# Editing a minibinder against an ERCC4 domain-containing protein

The target is an ERCC4 domain-containing protein from Pseudomonadota.

Target sequence: MPAPELQIRVDTRERGKLIKRLEQLEGVILTFVELEVGDYILPGGIVVEHKSATDLILSVVDESLWENVKKLGDTYDKVVYIVEGDPYTARFHQKALDIHRAMAHMTIAKDVSILPSPDADNSAMLIYLMGLAALERATREPPAS

Starting binder sequence: QRLLEGFTKEDLKQLRRAFDQYTADERAYEDAYYGGRDYRGPYAKLRRSDRQFDELFERLANR

A model of the two together, with the target as the first chain:
């Protein structure tokens, strides 16, 4: 039985394992486009930014995260970051407060969703499942008010 | 309580540069590997830049 088609727009610079995994998922159709900001666009105007835990930590400390957050929020209605890896690992001595502050600010002040992922396989699954949820939301009948 | 407490702005620039190199090498390796091409050269570069990032971090953290 055919699954519903899930159209995902992908920045042309995205390559490697995550893309390979997405291509293998049932019903997924990838369209590669040059995006000024963001990595994946799902149905409903949802952008997904894929960020490694190390990149997140460096971005928090050098403050480049906030330009990235601003550009995404200015361009798209709904922003989701997938953080791949654990930003609280021992290498950085787990000064968790700065990470907590950044995540709290992104979530509450910038209305950004943040999802953890352990690796590329799981990141692809998260993108896929969010895409399916977006499709299902779009087909739901509006409630009577 | 600060992430990377004791790291100067110059330290952070060095770490960012080394991380960007590692990321570029990772992309080159994955492009070759998942594209069915010869990945051995890109893999060797990736292992080197990964080690260089780790060594830089440890050097800066232990001053």
């Amino acid at each position: 039985m055919p699954a519903p088609e899930l159209q995902i727009r992908v920045d042309t610079r995205e390559r490697g394992k995550l893309i390979k995994r997405l291509e293998q998922l049932e019903g997924v159709i990838l369209t590669f486009v040059e995006l000024e900001v963001g990595d994946y666009i799902l149905p409903g105007g949802i952008v997904v930014e894929h960020k490694s835990a190390t990149d997140l930590i460096l971005s928090v400390v050098d403050e480049s995260l906030w330009e990235n957050v601003k550009k995404l929020g200015d361009t798209y209605d709904k922003v989701v970051y997938i953080v791949e890896g654990d930003p609280y690992t021992a290498r950085f001595h787990q000064k968790a407060l700065d990470i907590h502050r950044a995540m709290a600010h992104m979530t509450i002040a910038k209305d950004v969703s943040i999802l953890p992922s352990p690796d590329a396989d799981n990141s692809a699954m998260l993108i896929y499942l969010m895409g399916l949820a977006a499709l299902e939301r779009a087909t739901r009948e509006p409630p009577a008010s | 309580q600060r992430l990377l407490e004791g790291f100067t702005k110059e330290d952070l620039k060095q770490l960012r540069r080394a991380f960007d190199q590692y990321t570029a090498d990772e992309r080159a390796y994955e492009d070759a590997y998942y594209g069915g091409r010869d990945y051995r050269g890109p893999y060797a570069k990736l292992r080197r830049s990964d080690r260089q990032f780790d060594e830089l971090f440890e050097r800066l953290a232990n001053r």

All structures and outcomes here are computed predictions, not laboratory measurements.

## 1. Leucine 3 to phenylalanine

Changing leucine 3 to phenylalanine would seem to leave predicted affinity much higher than that of the starting binder, our first reference. In the binder's N-terminal loop, Leu3 lay against the target's Val61, Asp98 and Ile99, its backbone hydrogen-bonded to Asp98. The pose now shifts, and Phe3 rests on target His93, which binder Gln1 also reaches. The benefit may come from this rearrangement as much as from the ring itself. This mutant becomes the reference.

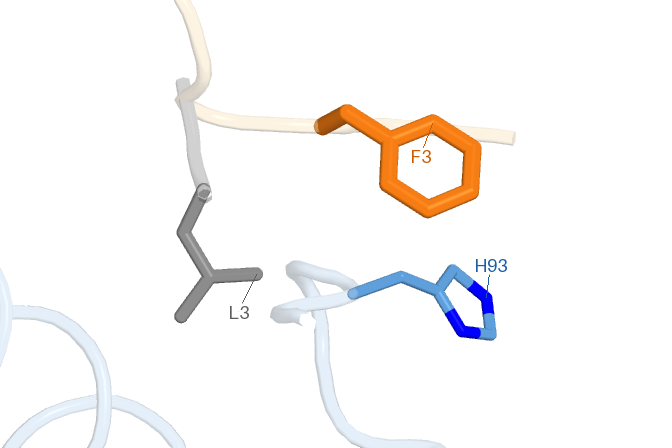
Leucine 3 to phenylalanine near target His93, with the old binder laid onto the new pose; the old side chain is gray, the new one orange and target residues blue. Each close-up shows one of several predicted models, with close polar atoms joined by dashes; the description keeps to bonds found in a majority of the models.

## 2. Arginine 17 to glutamate, glutamate 30 to leucine

With arginine 17 changed to glutamate and glutamate 30 to leucine, computed affinity declines sharply relative to the reference. Both sit in the binder's first helix, where position 17 has no lasting target contact before or after. Glu30 lay against target Gly16 and Lys17 and hydrogen-bonded to the Lys17 backbone; leucine cannot supply that bond and only grazes Gly16. This is a plausible cause, although the charge reversal at 17 could also matter. Neither edit is kept.

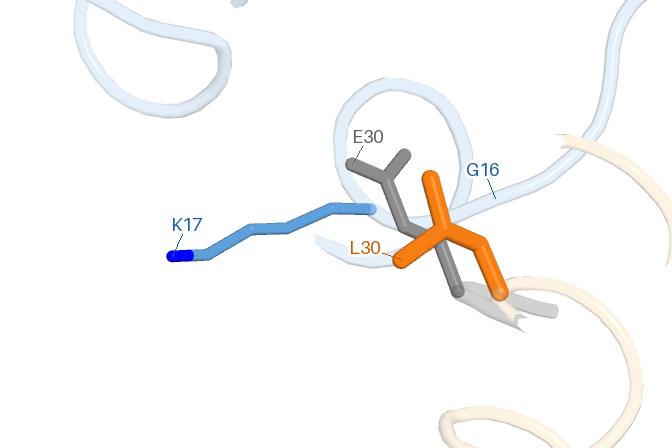
Glutamate 30 to leucine, with target Gly16 and Lys17.

## 3. Phenylalanine 53 to leucine

Checked in silico, phenylalanine 53 to leucine looks like an upgrade. From the binder's second helix, either side chain sits against target Arg91 and Phe92. With leucine, binder Leu15 also reaches target Leu58 and Phe92, and binder Leu4 forms a backbone hydrogen bond with target His93. The smaller hydrophobic residue may let its neighbors settle closer. Leu53 joins the reference.

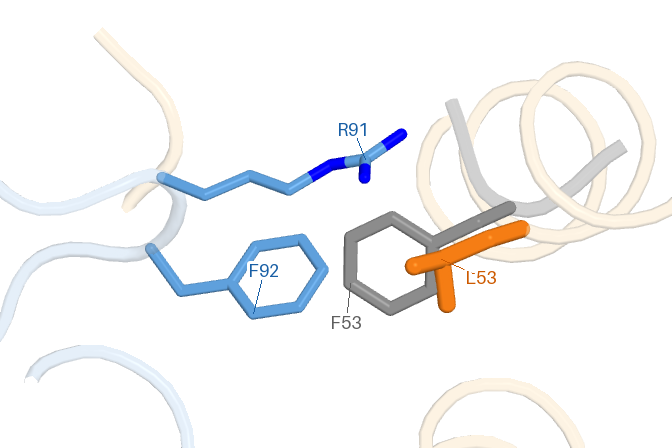
Phenylalanine 53 to leucine, with target Arg91 and Phe92.

## 4. Aspartate 31 to alanine

In the aspartate 31 to alanine mutant, the modelled interaction is about as strong as before. Alanine, in the first helix, leans on target Arg15 as aspartate did, suggesting that the carboxylate adds little here. The reference keeps Asp31.

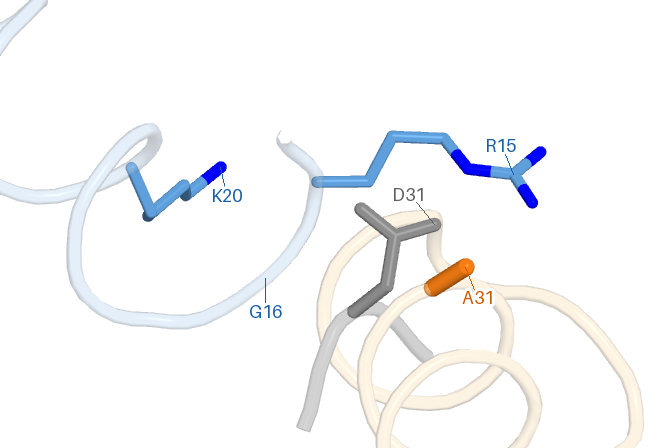
Aspartate 31 to alanine, with target Arg15, Gly16 and Lys20.

## 5. Tyrosine 22 to phenylalanine

With tyrosine 22 changed to phenylalanine, predicted affinity roughly matches the reference. Either ring only brushes target Arg91 from the first helix, so the hydroxyl appears dispensable. The edit is not adopted.

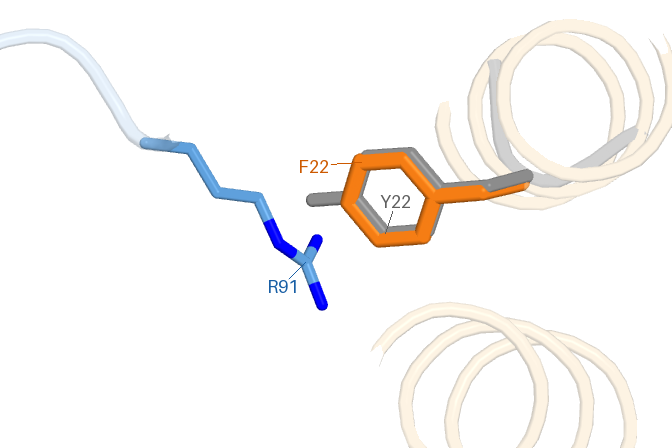
Tyrosine 22 to phenylalanine, with target Arg91.

## 6. Aspartate 50 to glutamate

Following aspartate 50 to glutamate, expected affinity decreases. This second-helix residue keeps its salt bridge with target Arg91, but its backbone hydrogen bond to that arginine disappears, as does binder Leu53's contact there. The extra methylene probably holds Arg91 in a less suitable position, even though the charge is unchanged. Asp50 stays.

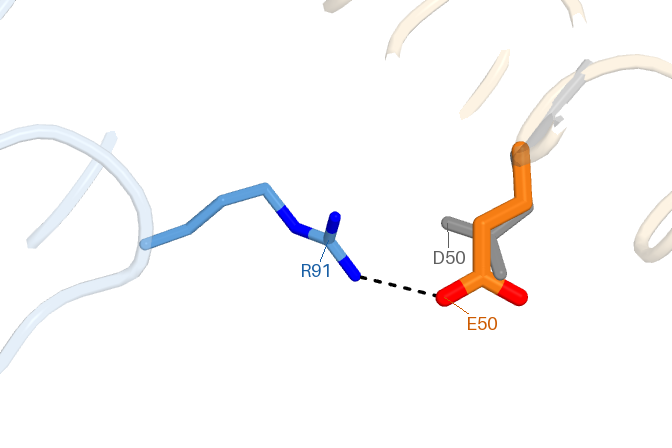
Aspartate 50 to glutamate, with target Arg91.

## 7. Alanine 28 to glycine

Alanine 28 to glycine seems to leave predicted affinity about where it was. Ala28 had no consistent target contact, and glycine only skims target Arg15. Glycine often destabilizes a helix, but no cost shows at this first-helix position. The reference is unchanged.

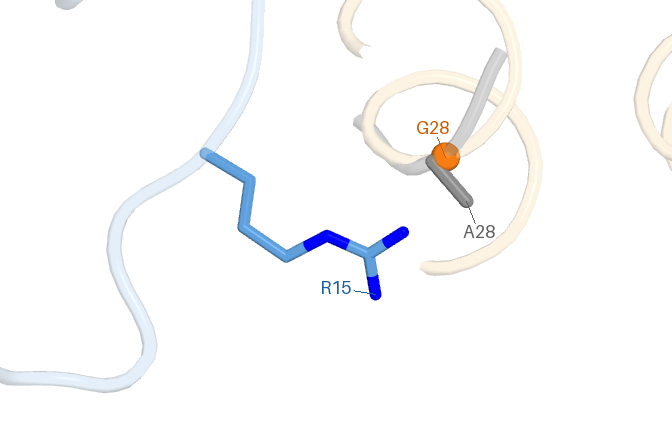
Alanine 28 to glycine, with target Arg15.

## 8. Leucine 4 to phenylalanine, arginine 16 to lysine

In silico, combining leucine 4 to phenylalanine with arginine 16 to lysine lowers affinity greatly. In the binder's loop, Phe4 retains leucine's contacts with target Val61 and Phe92 and adds Ile57, but loses the backbone bond to His93. In the first helix, Arg16 formed salt bridges with target Asp55 and Asp62 and a hydrogen bond with Ser59; lysine keeps only Asp55. Its amine probably cannot span the partners that arginine's broad guanidinium group can. Either edit could be responsible, and both are dropped.

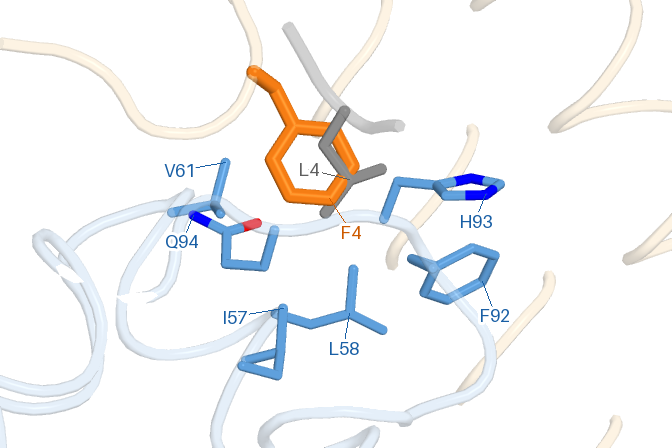
Leucine 4 to phenylalanine, with target Ile57, Leu58, Val61, Phe92, His93 and Gln94.

## 9. Arginine 37 to glutamate

Arginine 37 to glutamate looks like a wash in the predictions. Arg37, in the loop between the binder's helices, sat near the likewise positive target Lys20. Glutamate removes that pairing but finds no steady partner, and any repulsion was presumably weak. The reference stands.

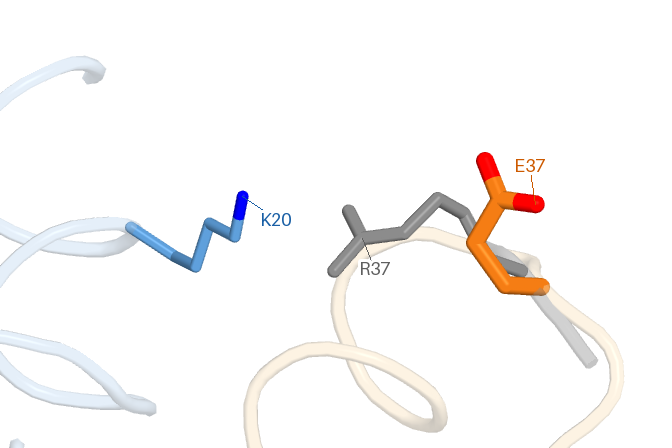
Arginine 37 to glutamate, with target Lys20.

## 10. Arginine 27 to isoleucine

In the arginine 27 to isoleucine mutant, predicted binding is essentially preserved. This first-helix position trades a salt bridge with target Glu14 for packing against target Arg15. Either the new contact compensates or the bridge was worth little. Arg27 is retained.

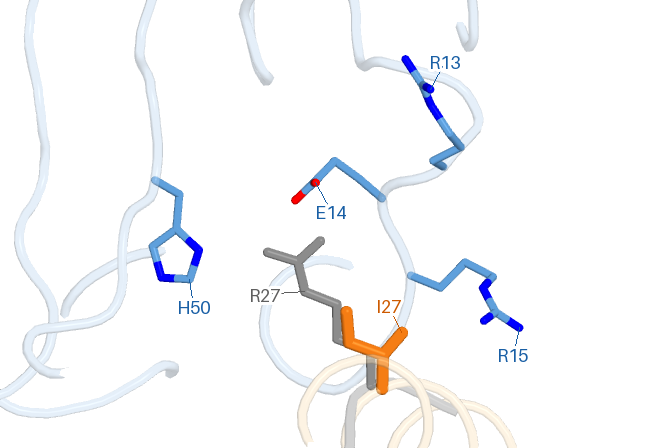
Arginine 27 to isoleucine, with target Arg13, Glu14, Arg15 and His50.

## 11. Phenylalanine 57 to tryptophan

With phenylalanine 57 changed to tryptophan, computed affinity falls far below the reference. The larger ring still meets target Phe92 from the second helix, but binder Arg2 loses its contact with Phe92 and its backbone bond with target His93. The indole may crowd the binder's N-terminal loop out of place. Phe57 stays.

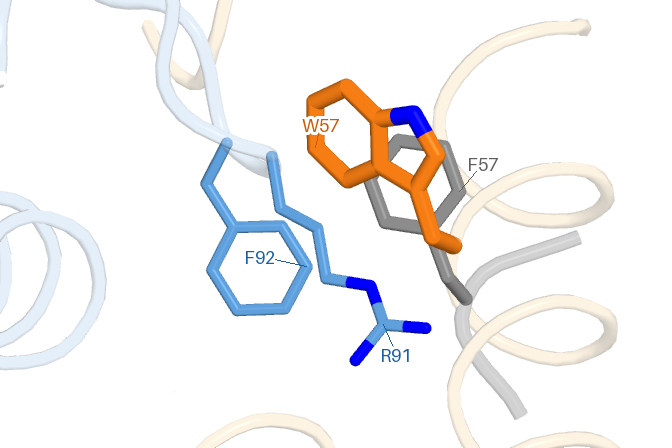
Phenylalanine 57 to tryptophan, with target Arg91 and Phe92.

## 12. Arginine 16 to serine, tyrosine 22 to tryptophan

Following arginine 16 to serine and tyrosine 22 to tryptophan, predicted affinity decreases steeply. Short, neutral serine gives up the bonds to target Asp55, Asp62 and Ser59, and scarcely reaches Leu58 and Asp62. Binder Asp20 also ends up near the like-charged target Asp55. Trp22 remains at the fringe of target Arg91, so losing Arg16 is the likelier cause, though the pairing prevents certainty. Both edits are discarded.

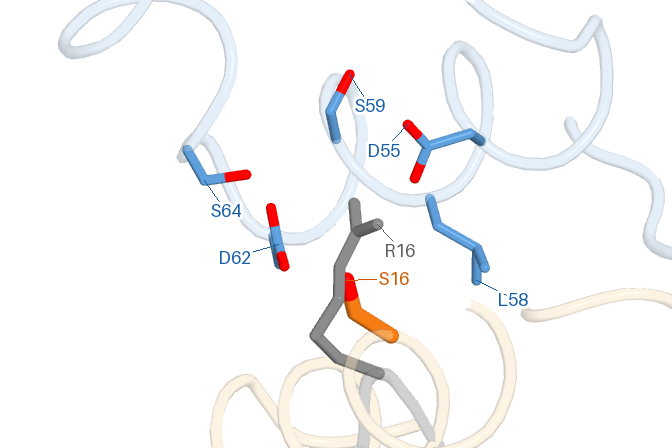
Arginine 16 to serine, with target Asp55, Leu58, Ser59, Asp62 and Ser64.

## 13. Phenylalanine 3 to lysine, glutamate 30 to aspartate

Changing phenylalanine 3 to lysine and glutamate 30 to aspartate appears to leave modelled affinity higher. Lys3 rests on target His93 as the ring did, so that contact needs no aromatic residue. Asp30 preserves the packing on target Gly16 and the hydrogen bond to the Lys17 backbone, while binder Tyr34 loses touch with target Lys20. These contacts do not explain the gain, and neither edit can be credited alone. Both enter the reference.

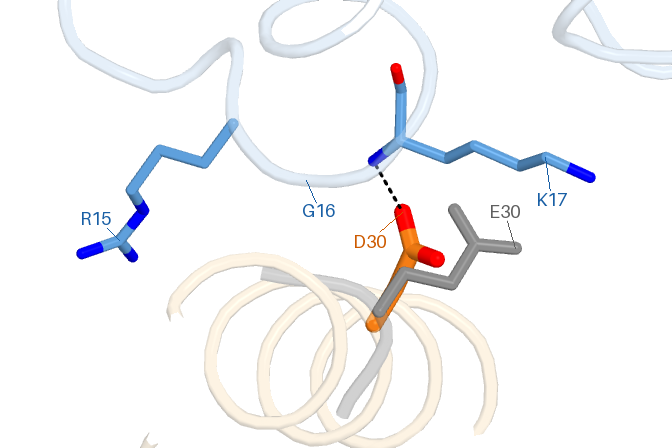
Glutamate 30 to aspartate, with target Arg15, Gly16 and Lys17.

## 14. Arginine 27 to threonine

In silico, the arginine 27 to threonine mutant's affinity is on par with the reference. Like isoleucine, threonine gives up target Glu14 and leans on Arg15. Binder Asp31 meanwhile exchanges a salt bridge with Arg15 for a hydrogen bond to the target's Gly16 backbone. This region seems to accept several arrangements. The edit is not carried forward.

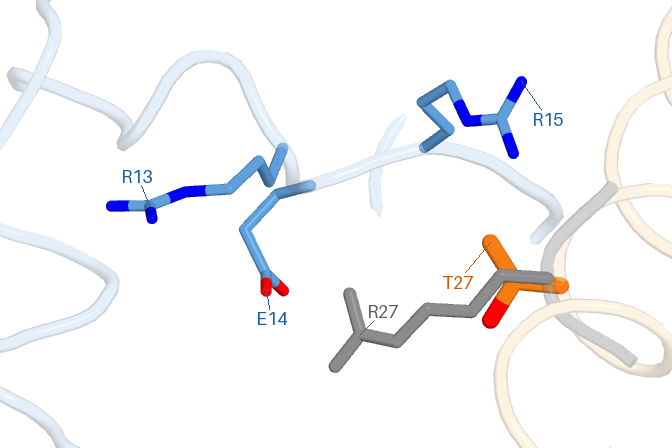
Arginine 27 to threonine, with target Arg13, Glu14 and Arg15.

## 15. Leucine 4 to methionine, leucine 15 to glutamine

Checked computationally, leucine 4 to methionine with leucine 15 to glutamine looks like a major downgrade. The mutant cannot be placed reliably on the target, so its contacts are unknown. Leu4 had covered target Val61 and Phe92, and Leu15, in the first helix, Leu58 and Phe92. A polar amide would probably suit this hydrophobic patch poorly, but flexible methionine may contribute too. Both leucines stay.

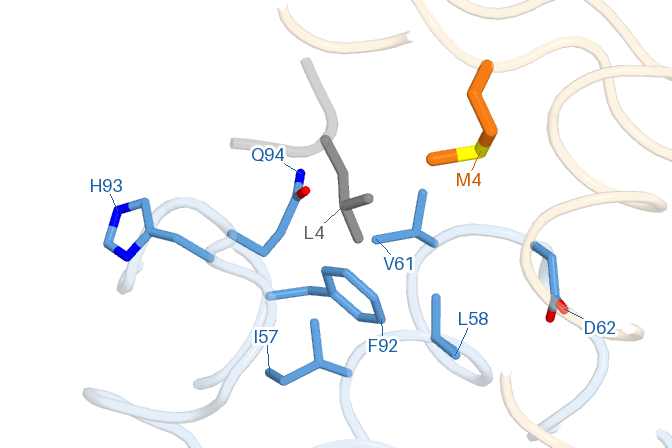
Leucine 4 to methionine, with the mutant laid onto the earlier design's pose and target Ile57, Leu58, Val61, Asp62, Phe92, His93 and Gln94 drawn.

## 16. Arginine 27 to methionine, leucine 53 to glutamate

With arginine 27 changed to methionine and leucine 53 to glutamate, the predicted interaction is greatly weakened. Met27 leaves target Glu14 for Arg15, as the tolerated isoleucine and threonine did, which points tentatively to position 53. Glu53 gains a salt bridge with target Arg91 but abandons Phe92. Binder Leu15 also loses target Leu58, and binder Asp50 its backbone bond to Arg91. The new charge pair apparently cannot replace hydrophobic packing. Neither edit is kept.

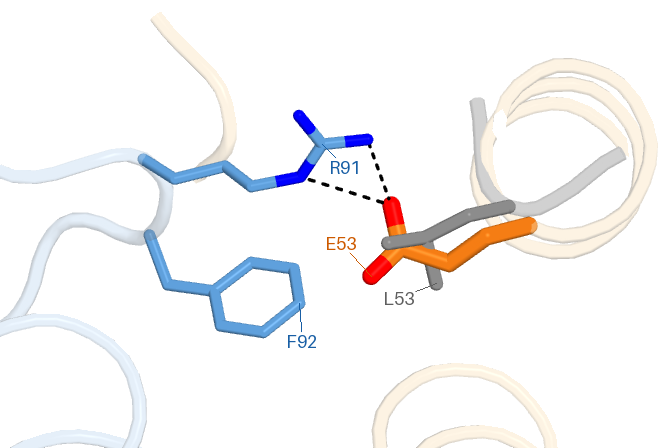
Leucine 53 to glutamate, with target Arg91 and Phe92.

## 17. Leucine 53 to glycine

With leucine 53 changed to glycine, expected affinity drops far below the reference. Lacking a side chain, the residue loses target Phe92 and hardly meets Arg91, while binder Leu15 again parts from target Leu58. Glycine probably leaves a cavity and may loosen the helix. Leu53 stays.

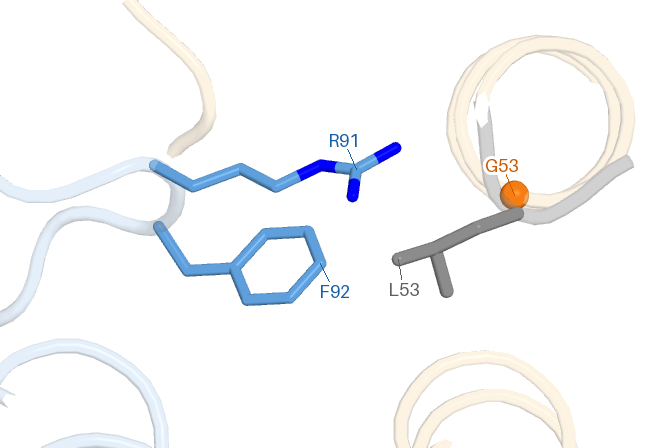
Leucine 53 to glycine, with target Arg91 and Phe92.

## 18. Leucine 53 to arginine

Following leucine 53 to arginine, predicted affinity decreases markedly. Arginine still touches target Phe92 but brings a positive charge beside target Arg91, and binder Leu15 loses both target Leu58 and Phe92. Repulsion and disturbed packing probably both contribute. The reference is unchanged.

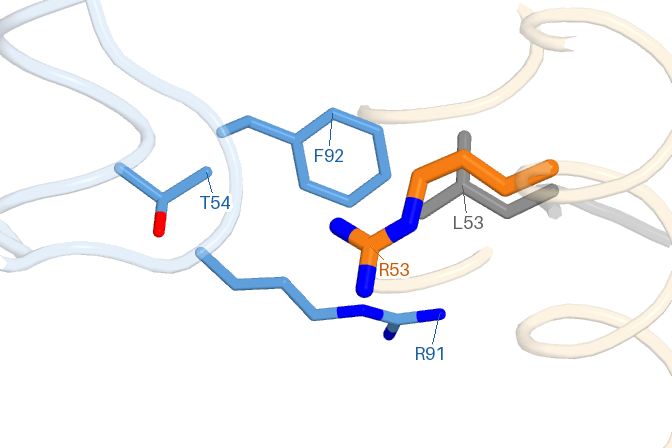
Leucine 53 to arginine, with target Thr54, Arg91 and Phe92.

## The best design

Mutant 13 is the best overall, carrying leucine 3 to lysine (by way of phenylalanine), glutamate 30 to aspartate and phenylalanine 53 to leucine. It is predicted to bind far better than the starting design, with a confidently modelled interface.

Final binder sequence: QRKLEGFTKEDLKQLRRAFDQYTADERAYDDAYYGGRDYRGPYAKLRRSDRQLDELFERLANR

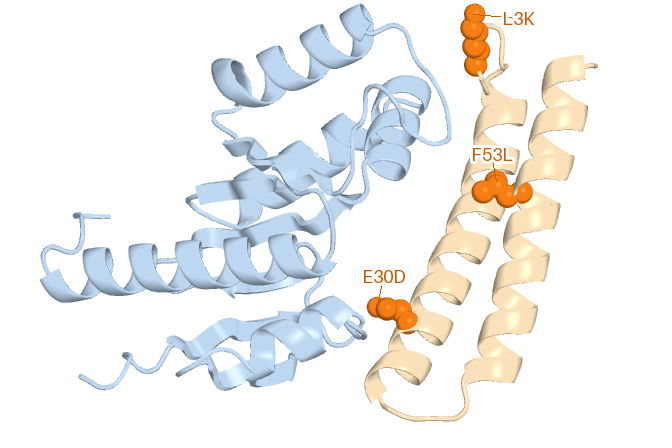
The whole final complex, with the target pale blue, the binder pale orange and side chains that differ from the start as orange spheres.

## What this target wants from a binder

The predictions favor closely fitted hydrophobic residues over target Leu58, Val61 and Phe92, supplied by binder Leu4, Leu12, Leu15, Phe19, Leu53 and Phe57. Leucine beats phenylalanine at 53, and phenylalanine beats tryptophan at 57, so extra bulk is best avoided, as are glycine and charged residues at 53. Leu12 and Phe19 were never varied, and the evidence for Leu4 and Leu15 comes from paired edits.

Around this patch, the predictions favor an N-terminal loop running along target His93, with lysine or phenylalanine at binder position 3, and aspartate rather than glutamate at 50 to hold target Arg91, which the untested binder Asp54 also engages. Paired edits further suggest keeping arginine at 16 for target Asp55, Ser59 and Asp62, and an acidic residue at 30 for the target's Lys17 backbone.

Binder positions 22, 27, 28, 31 and 37 tolerate the single edits tried, without predicted gain. The larger predicted effects lie mostly around target Phe92 and His93, where an edit needs to preserve its neighbors' contacts as well as its own.